Shaping a minibinder against a bacterial toxin

A phenylalanine on a strand near the start of the chain marks this site on a bacterial toxin. Around it lie leucine and isoleucine side chains, the end of a helix and several charged residues.

Target sequence: MKVFAWSAEKNEKLQRERSISFELVVSQIAAGKILDILEHPDQTRYAGQRLLVVEIDDYAFLVPFIETEQEIFLKTIIPSRKATKKYLKGGK

Starting minibinder, 81 residues: SRRERLVRIFFIALQAKFGIPPELYPEIRRLVEELVRAVLARRERDQLRLLRRILREDAQRVTSPYDVPAFLRRAIRELRQ

Structure prediction before any mutation:
Amino acid sequence: MKVFAWSAEKNEKLQRERSISFELVVSQIAAGKILDILEHPDQTRYAGQRLLVVEIDDYAFLVPFIETEQEIFLKTIIPSRKATKKYLKGGK
Amino acid sequence: SRRERLVRIFFIALQAKFGIPPELYPEIRRLVEELVRAVLARRERDQLRLLRRILREDAQRVTSPYDVPAFLRRAIRELRQ
């Protein structure tokens, strides 16, 4: 069984500074609010890394992650105006 | 591939919601793959609408991981009609 995992220190920083958390991300994925999965645009520096595109409160967030046999490790949570326009607003 | 991407999206959503028990993993994996093939057999303009309905509405009515196979079989049947 794969589990979701993350750095506790990163999660605490996200909560203090942005009022978001990896737990919130996972809850949104569980609610079906996953919009896409993308390859990392810089595969030279970040080979094998992918991005979850997750909807939170009508805004799209990019969540870089690494998947192994045992876990899905979430690295950070990044708001994205480009992804919001592409997946939620239809580009108008 | 587009098929592999959709299977991964759906499976990640199910894992987030239920934490799929190991004994169910082979059956649920097989059914998710079959479900995605059924979605991809529809017109491209309908595929996103179907995926959103399945993930955001129909799957949310399932309360136990042990009911997920029956849910997936029902969704596959409806798409093939």
């Amino acid at each position: 069984m794969k589990v979701f995992a993350w750095s506790a220190e990163k999660n605490e920083k996200l909560q203090r500074e942005r009022s978001i958390s990896f737990e919130l991300v996972v809850s949104q994925i569980a609610a079906g609010k996953i919009l896409d999965i993308l390859e990392h645009p810089d595969q030279t520096r970040y080979a094998g890394q992918r991005l979850l595109v997750v909807e939170i409160d009508d805004y799209a967030f990019l969540v870089p992650f690494i998947e192994t046999e045992q876990e899905i490790f979430l690295k950070t949570i990044i708001p994205s105006r480009k992804a919001t326009k592409k997946y939620l607003k239809g580009g108008k | 591939s587009r098929r592999e991407r959709l299977v991964r999206i759906f499976f990640i959503a199910l894992q987030a919601k239920f934490g799929i028990p190991p004994e169910l993993y082979p059956e649920i994996r097989r059914l998710v793959e079959e479900l995605v093939r059924a979605v991809l057999a529809r017109r491209e303009r309908d595929q996103l609408r179907l995926l959103r309905r399945i993930l955001r509405e129909d799957a949310q009515r399932v309360t136990s991981p042990y009911d997920v196979p029956a849910f997936l079989r029902r969704a596959i049947r409806e798409l093939r009609q």

At the outset, the binder's first helix lays Ile12 and Ala16 against that phenylalanine, target Phe4. Its second helix reaches target Met1, and its third meets target Ala30 through Lys33. All structures and binding effects described here are computed predictions, and none has been measured. Every mutation is in the binder, and each mutant is built on and compared with the working design, the best one so far.

Problem: What happens with Lys17 to Met and Arg56 to Met?

Solution: The mutant is a poorer predicted binder and is set aside. Met17 touches target Ala30 just as lysine does. In the third helix, Met56 still lies against target Gly32 and Lys33, but loses arginine's salt bridge to target Glu55 and its hydrogen bond to the Gly32 backbone. Those polar losses are the likelier cause.

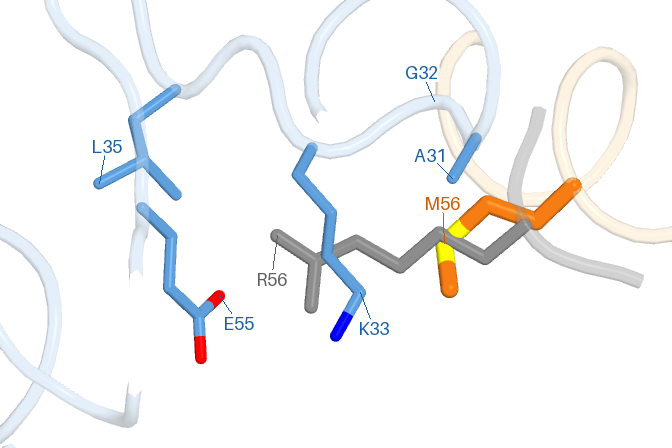
Arg56 to Met near target Gly32, Lys33 and Glu55, with the old side chain gray, the new one orange and target residues blue. Dashes in these pictures mark polar contacts in a single prediction; only those that persist from model to model count as bonds in the text.

Problem: How do Phe11 to Leu and Arg29 to Tyr fare?

Solution: They are expected to enhance affinity, and both enter the working design. Neither old side chain has a lasting target contact. Now Leu11 on the first helix and Tyr29 on the second both rest against target Met1, and Tyr29 hydrogen-bonds to its backbone. Binder Tyr25 joins them, suggesting a benefit from surrounding the nonpolar methionine.

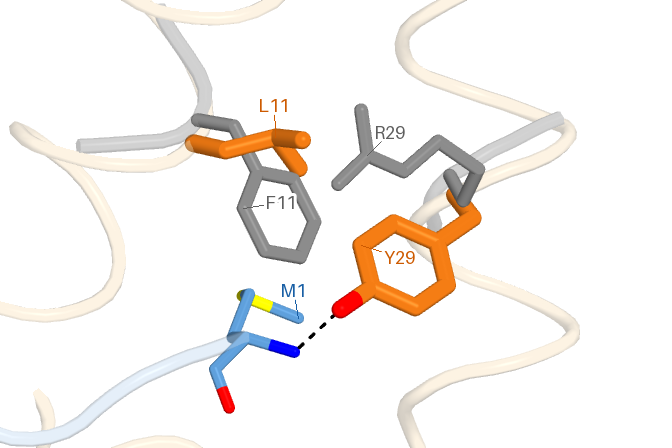
Arg29 to Tyr and Phe11 to Leu beside target Met1.

Problem: What follows from Val7 to Ile and Leu55 to Ile?

Solution: By the model, this mutant is less likely to bind, so it is dropped. Position 7 stays off the target. Ile55 settles against target Gly32, which leucine only grazes, but binder Arg56 and Gln60 lose their packing against target Lys33 and Ala31, respectively. Branching close to the backbone may unsettle this part of the third helix.

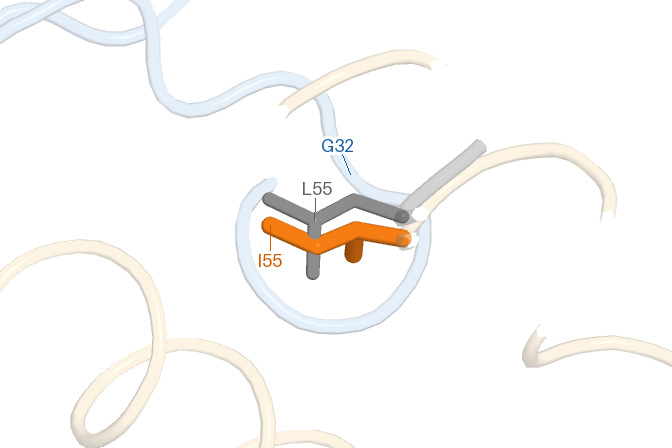
Leu55 to Ile beside target Gly32.

Problem: What about Val7 to Ile, Gln15 to Ser and Leu35 to Phe?

Solution: The result is a better predicted binder, and all three are kept. Positions 7 and 35 make no steady target contact. Gln15 lies against target Met1 and Lys2 and hydrogen-bonds to the Lys2 backbone, whereas serine only brushes them here. Binder Ile12 gains target Phe65, so a smaller residue at 15 may help the first helix seat itself, though no mutation can be credited alone.

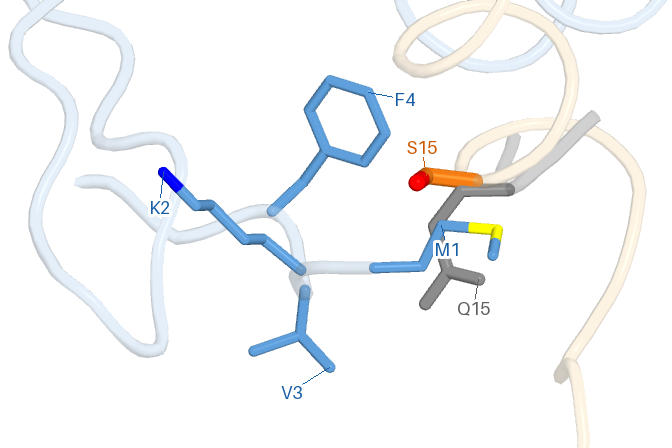
Gln15 to Ser near target Met1, Lys2 and Phe4.

Problem: What is the effect of Leu6 to Phe with Ala13 to Tyr?

Solution: The mutant is more likely to bind, by the model, and becomes the working design. Position 6 remains out of contact. Where Ala13 scarcely reaches the target, tyrosine covers target Ala30 and Gly32. These small residues leave room for a flat ring, which plausibly explains the gain.

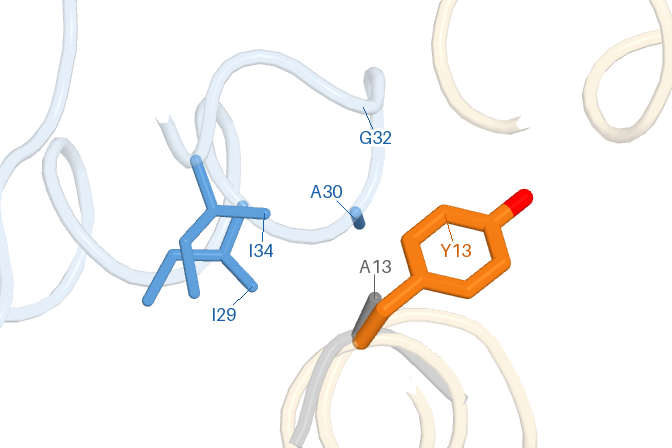
Ala13 to Tyr near target Ile29, Ala30, Gly32 and Ile34.

Problem: How does the design respond to Leu14 to Met, Leu48 to His and Gln60 to Ile?

Solution: It becomes a far poorer predicted binder, and none is kept. In the working design, Leu14 touches target Met1, Leu48 touches target Asp36, and Gln60 hydrogen-bonds to the backbone of target Ala30 and Ala31. An isoleucine side chain cannot make those bonds, but the mutant cannot be placed reliably on the target, so the cause stays uncertain.

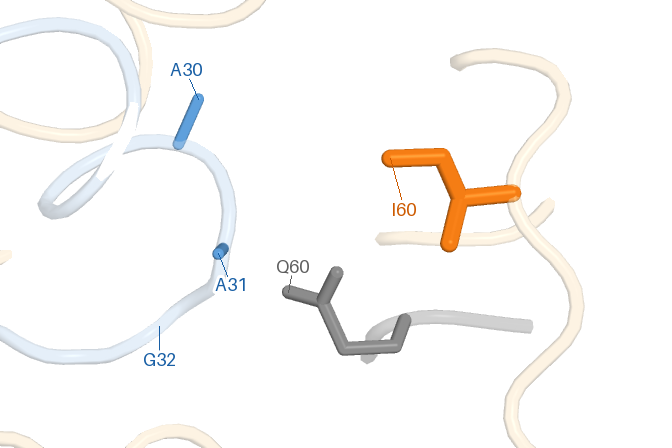
Gln60 to Ile, overlaid on the working design's pose, near target Ala30, Ala31 and Gly32.

Problem: What comes of Ser15 to Glu and Leu48 to Tyr?

Solution: The pair is expected to reduce affinity and is discarded. Glu15 retains the hydrogen bond that serine now makes to the backbone of target Lys2, and Tyr48 trades packing for a hydrogen bond to target Asp36. However, binder Ile12 loses target Ile29 and binder Leu14 loses target Met1. The longer residue at 15 may displace the first helix.

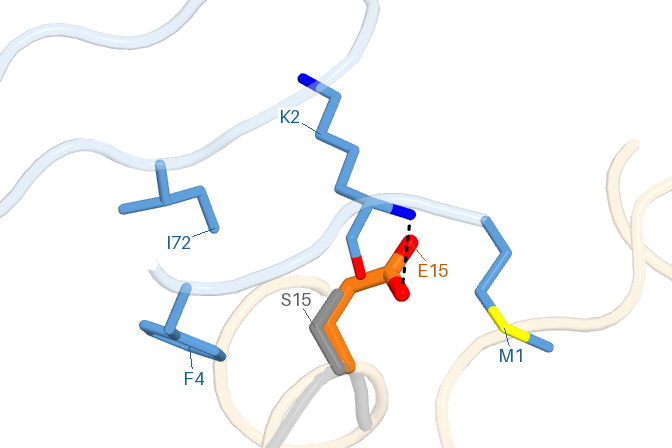
Ser15 to Glu near target Met1, Lys2, Phe4 and Ile72.

Problem: Where do Ile28 to Met, Arg56 to Glu and Gln60 to Leu lead?

Solution: The model makes this mutant far less likely to bind, and the working design stands. All three positions lose their partners: target Met1 for 28, target Glu55 for 56, and target Ala30 and Ala31 for 60. Glutamate probably repels the acidic target residue that arginine attracts, while leucine lacks glutamine's hydrogen-bonding amide.

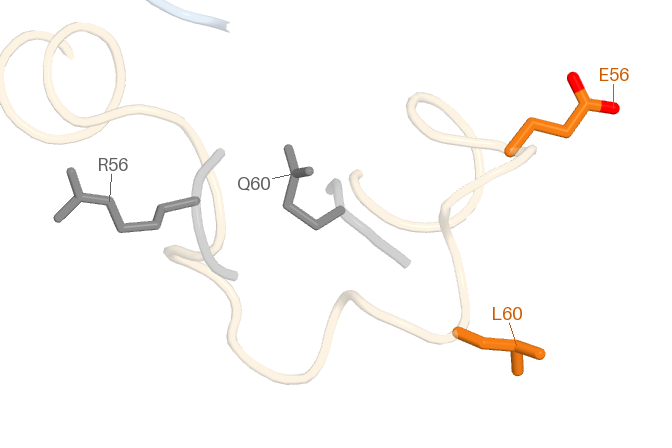
Arg56 to Glu and Gln60 to Leu, with the earlier binder overlaid on the mutant's pose.

Problem: What do Arg8 to Asp and Arg52 to Val do?

Solution: Predicted affinity is about unchanged, and neither is adopted. Arg8 pairs with target Glu67 but sits near the like charge of target Arg50. Aspartate pairs with that arginine instead, perhaps an even trade. Val52 keeps contact with target Leu35 and gives up a hydrogen bond to the backbone of target Tyr87, which appears dispensable.

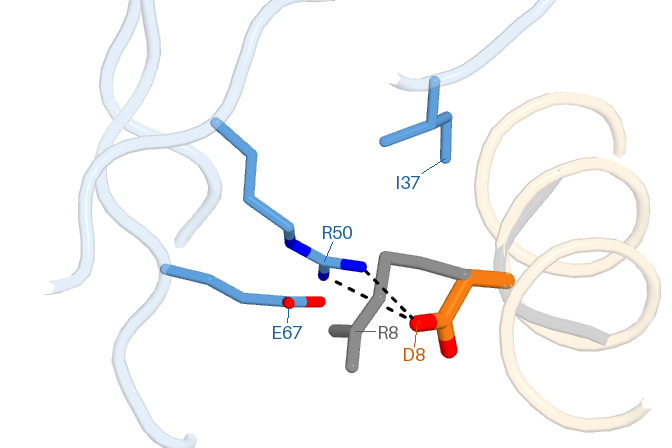
Arg8 to Asp near target Ile37, Arg50 and Glu67.

Problem: How do Tyr13 to Met, Tyr25 to Trp and Arg52 to Phe turn out?

Solution: They are expected to reduce affinity sharply and are rejected. Met13 only skims the patch that tyrosine covers. Trp25 still touches target Met1, although binder Ile28 no longer does. Phe52 keeps target Leu35 and loses the bond to target Tyr87, much as valine does, so suspicion falls more on the missing ring at 13 or the extra bulk at 25.

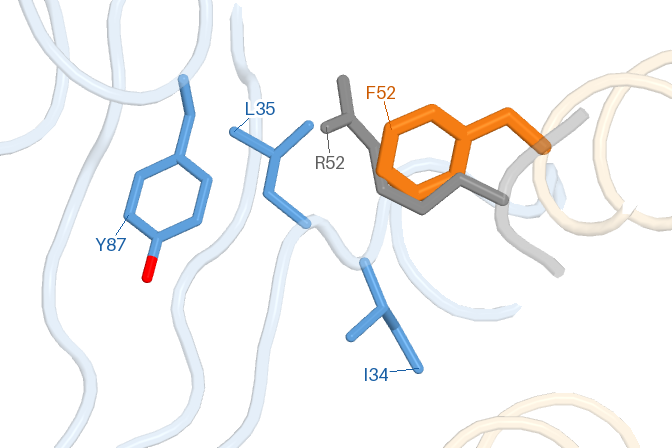
Arg52 to Phe near target Ile34, Leu35 and Tyr87.

Problem: What results from Tyr13 to Phe and Pro22 to Glu?

Solution: The mutant is about as likely to bind, by the model, so the working design stays. Phenylalanine covers target Ala30 and Gly32 as tyrosine does, implying that the ring matters more than its hydroxyl. Neither residue at 22 holds a target contact.

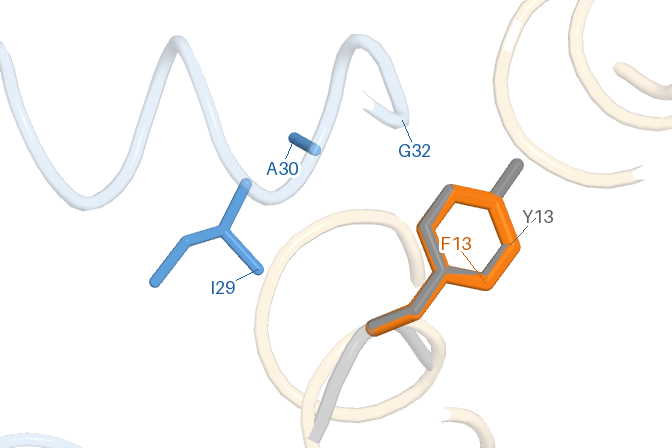
Tyr13 to Phe near target Ile29, Ala30 and Gly32.

Problem: What happens when Leu11 to Phe accompanies Arg56 to Phe?

Solution: This is a much poorer predicted binder and goes no further. Leu11 lightly touches target Met1 in the working design, while Arg56 forms a salt bridge with target Glu55 that phenylalanine cannot supply. The mutant has no trustworthy modelled placement, so its contacts cannot settle the cause.

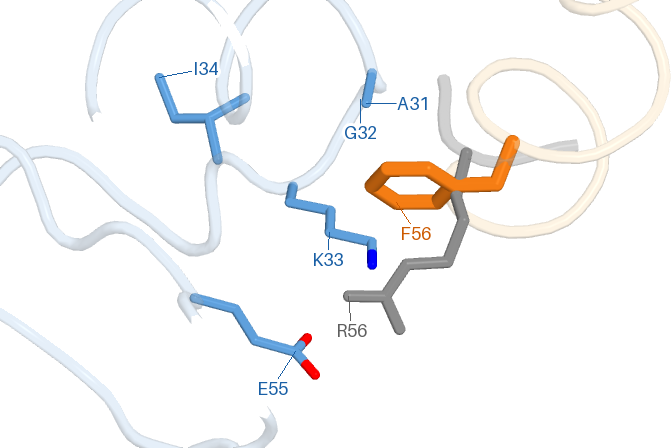
Arg56 to Phe, overlaid on the working design's pose, near target Gly32, Lys33 and Glu55.

Problem: And when Leu11 to Phe accompanies Tyr13 to Ala?

Solution: Binding is far less likely, by the model, and both are dropped. Ala13 leaves target Gly32 uncovered and hardly reaches target Ala30, again pointing to the ring's value. Phe11 makes fuller contact with target Met1 than leucine does, but binder Leu14 and Ile28 lose theirs, possibly through crowding.

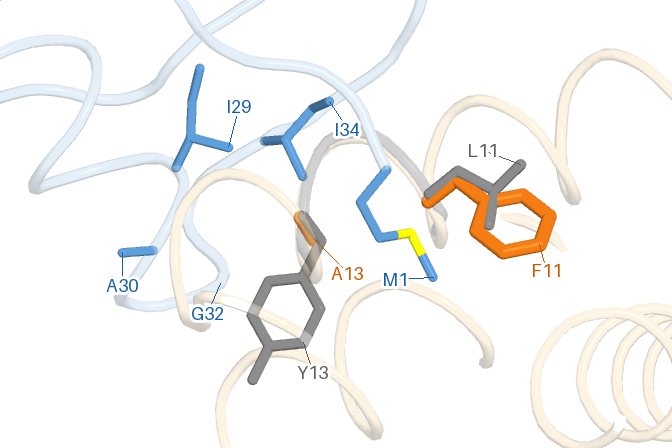
Tyr13 to Ala and Leu11 to Phe near target Met1, Ala30 and Gly32.

Problem: How does a mutant with Arg5 to Tyr and Ser15 to Phe compare?

Solution: It is a far poorer predicted binder and is not kept. Tyr5 touches target Ile37 but replaces the salt bridge to target Asp36 with a hydrogen bond. Phe15 loses serine's bond to the backbone of target Lys2 and merely grazes target Phe4. Either the lost charge pair or the bulk at 15 could be responsible.

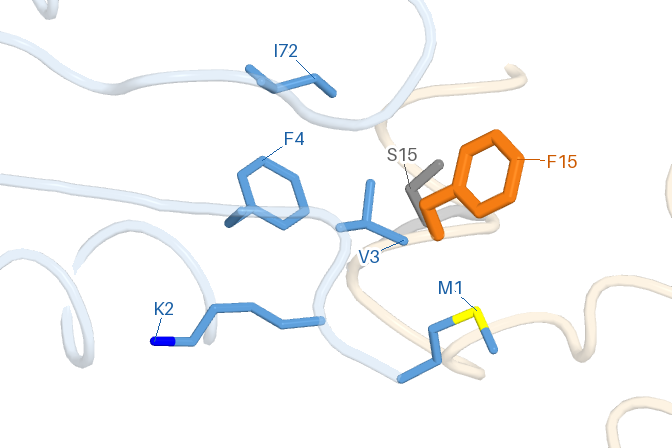
Ser15 to Phe near target Met1, Lys2, Phe4 and Ile72.

Problem: What follows from Ile9 to Thr, Tyr29 to Glu and Gln60 to Leu?

Solution: Together they are expected to reduce affinity greatly, and none carries forward. Ile9 spans target Ile34, Asp36 and Ile37, while the smaller, more polar threonine holds only the first. Leu60 again forfeits the bonds to the backbone of target Ala30 and Ala31. Glu29 preserves tyrosine's contacts with target Met1, making the other two mutations likelier causes.

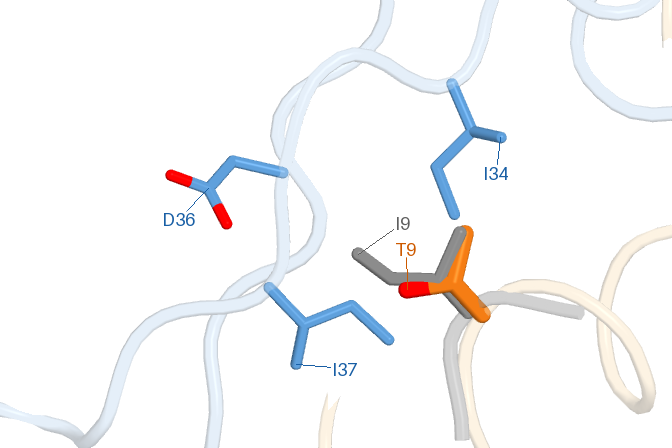
Ile9 to Thr near target Ile34, Asp36 and Ile37.

Problem: What is the outcome of Tyr29 to Asp with Arg56 to Trp?

Solution: By the model, the mutant is much less likely to bind, and it is set aside. The short aspartate loses both the packing and the hydrogen bond at target Met1. Trp56 lies against target Gly32 and Leu35 but cannot form the salt bridge to target Glu55. The new packing apparently fails to offset these losses.

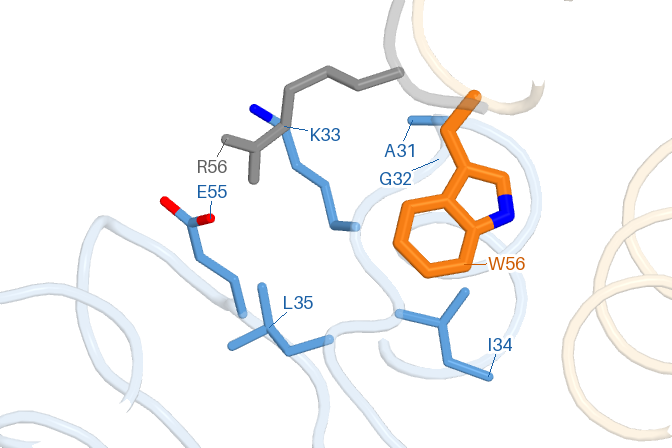
Arg56 to Trp near target Gly32, Leu35 and Glu55.

Problem: What do Arg8 to Glu, Ile12 to Met and Arg52 to Lys bring?

Solution: They give a far poorer predicted binder and are not adopted. Glu8 pairs with target Arg50 but approaches the like charge of target Glu67. Lys52 loses target Leu35 and Tyr87. Met12 gives up target Ile29 and reaches target Ile34, Ile37 and Ile72, while binder Ala16 comes off target Phe4. Methionine may fit this hydrophobic patch less well despite its reach, but its effect is not isolated.

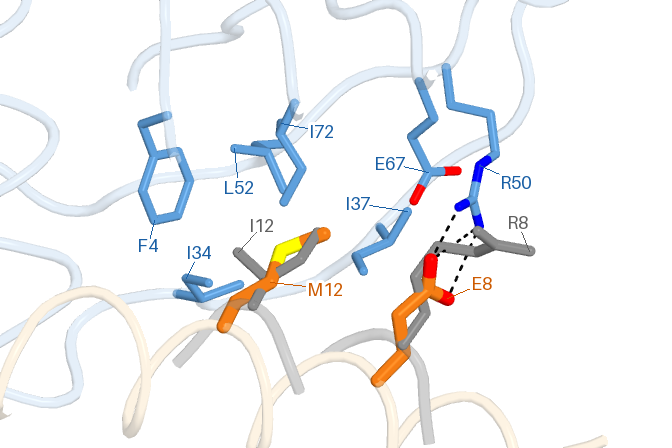
Ile12 to Met and Arg8 to Glu near target Phe4, Ile37, Arg50, Leu52 and Glu67.

The best design overall carries Leu6 to Phe, Val7 to Ile, Phe11 to Leu, Ala13 to Tyr, Gln15 to Ser, Arg29 to Tyr and Leu35 to Phe. It is a far better predicted binder than the starting design, with a confidently modelled interface.

Final sequence: SRRERFIRIFLIYLSAKFGIPPELYPEIYRLVEEFVRAVLARRERDQLRLLRRILREDAQRVTSPYDVPAFLRRAIRELRQ

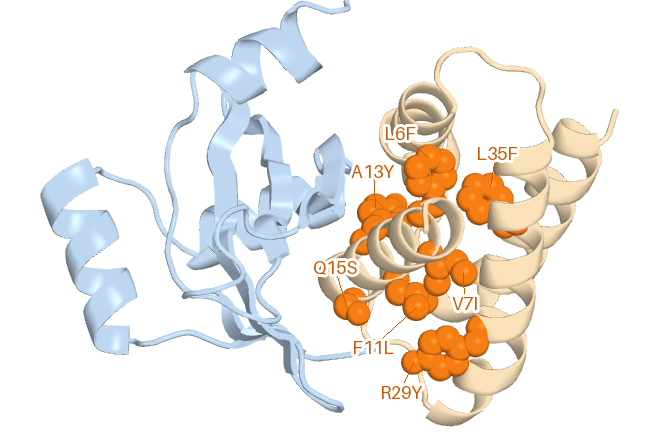
The final complex, with the target pale blue, the binder pale orange and side chains that differ from the start as orange spheres.

What does this target want from a binder? The predictions favor a nonpolar face on the first helix, with Ile9 against target Ile34 and Ile37, and Ile12 and Ala16 against target Phe4. They favor an aromatic ring at binder position 13, tyrosine or phenylalanine, over target Ala30 and Gly32, and a small serine at 15 beside the target backbone. Around target Met1, they favor leucine at binder position 11 and tyrosine at 29, within a cluster of nonpolar side chains.

Around that core, the predictions favor matched polar partners: binder Arg5 for target Asp36, binder Arg56 for target Glu55, and binder Gln60 for the backbone of target Ala30 and Ala31. Binder positions 8 and 52 allow some freedom, accepting aspartate and valine together. The changes to avoid are losing the ring at 13, adding bulk at 11 or 15, placing an acid at 29, and removing the positive charge at 56 or the amide at 60. Because every mutant combines mutations, these preferences are inferences, firmest where several mutants agree.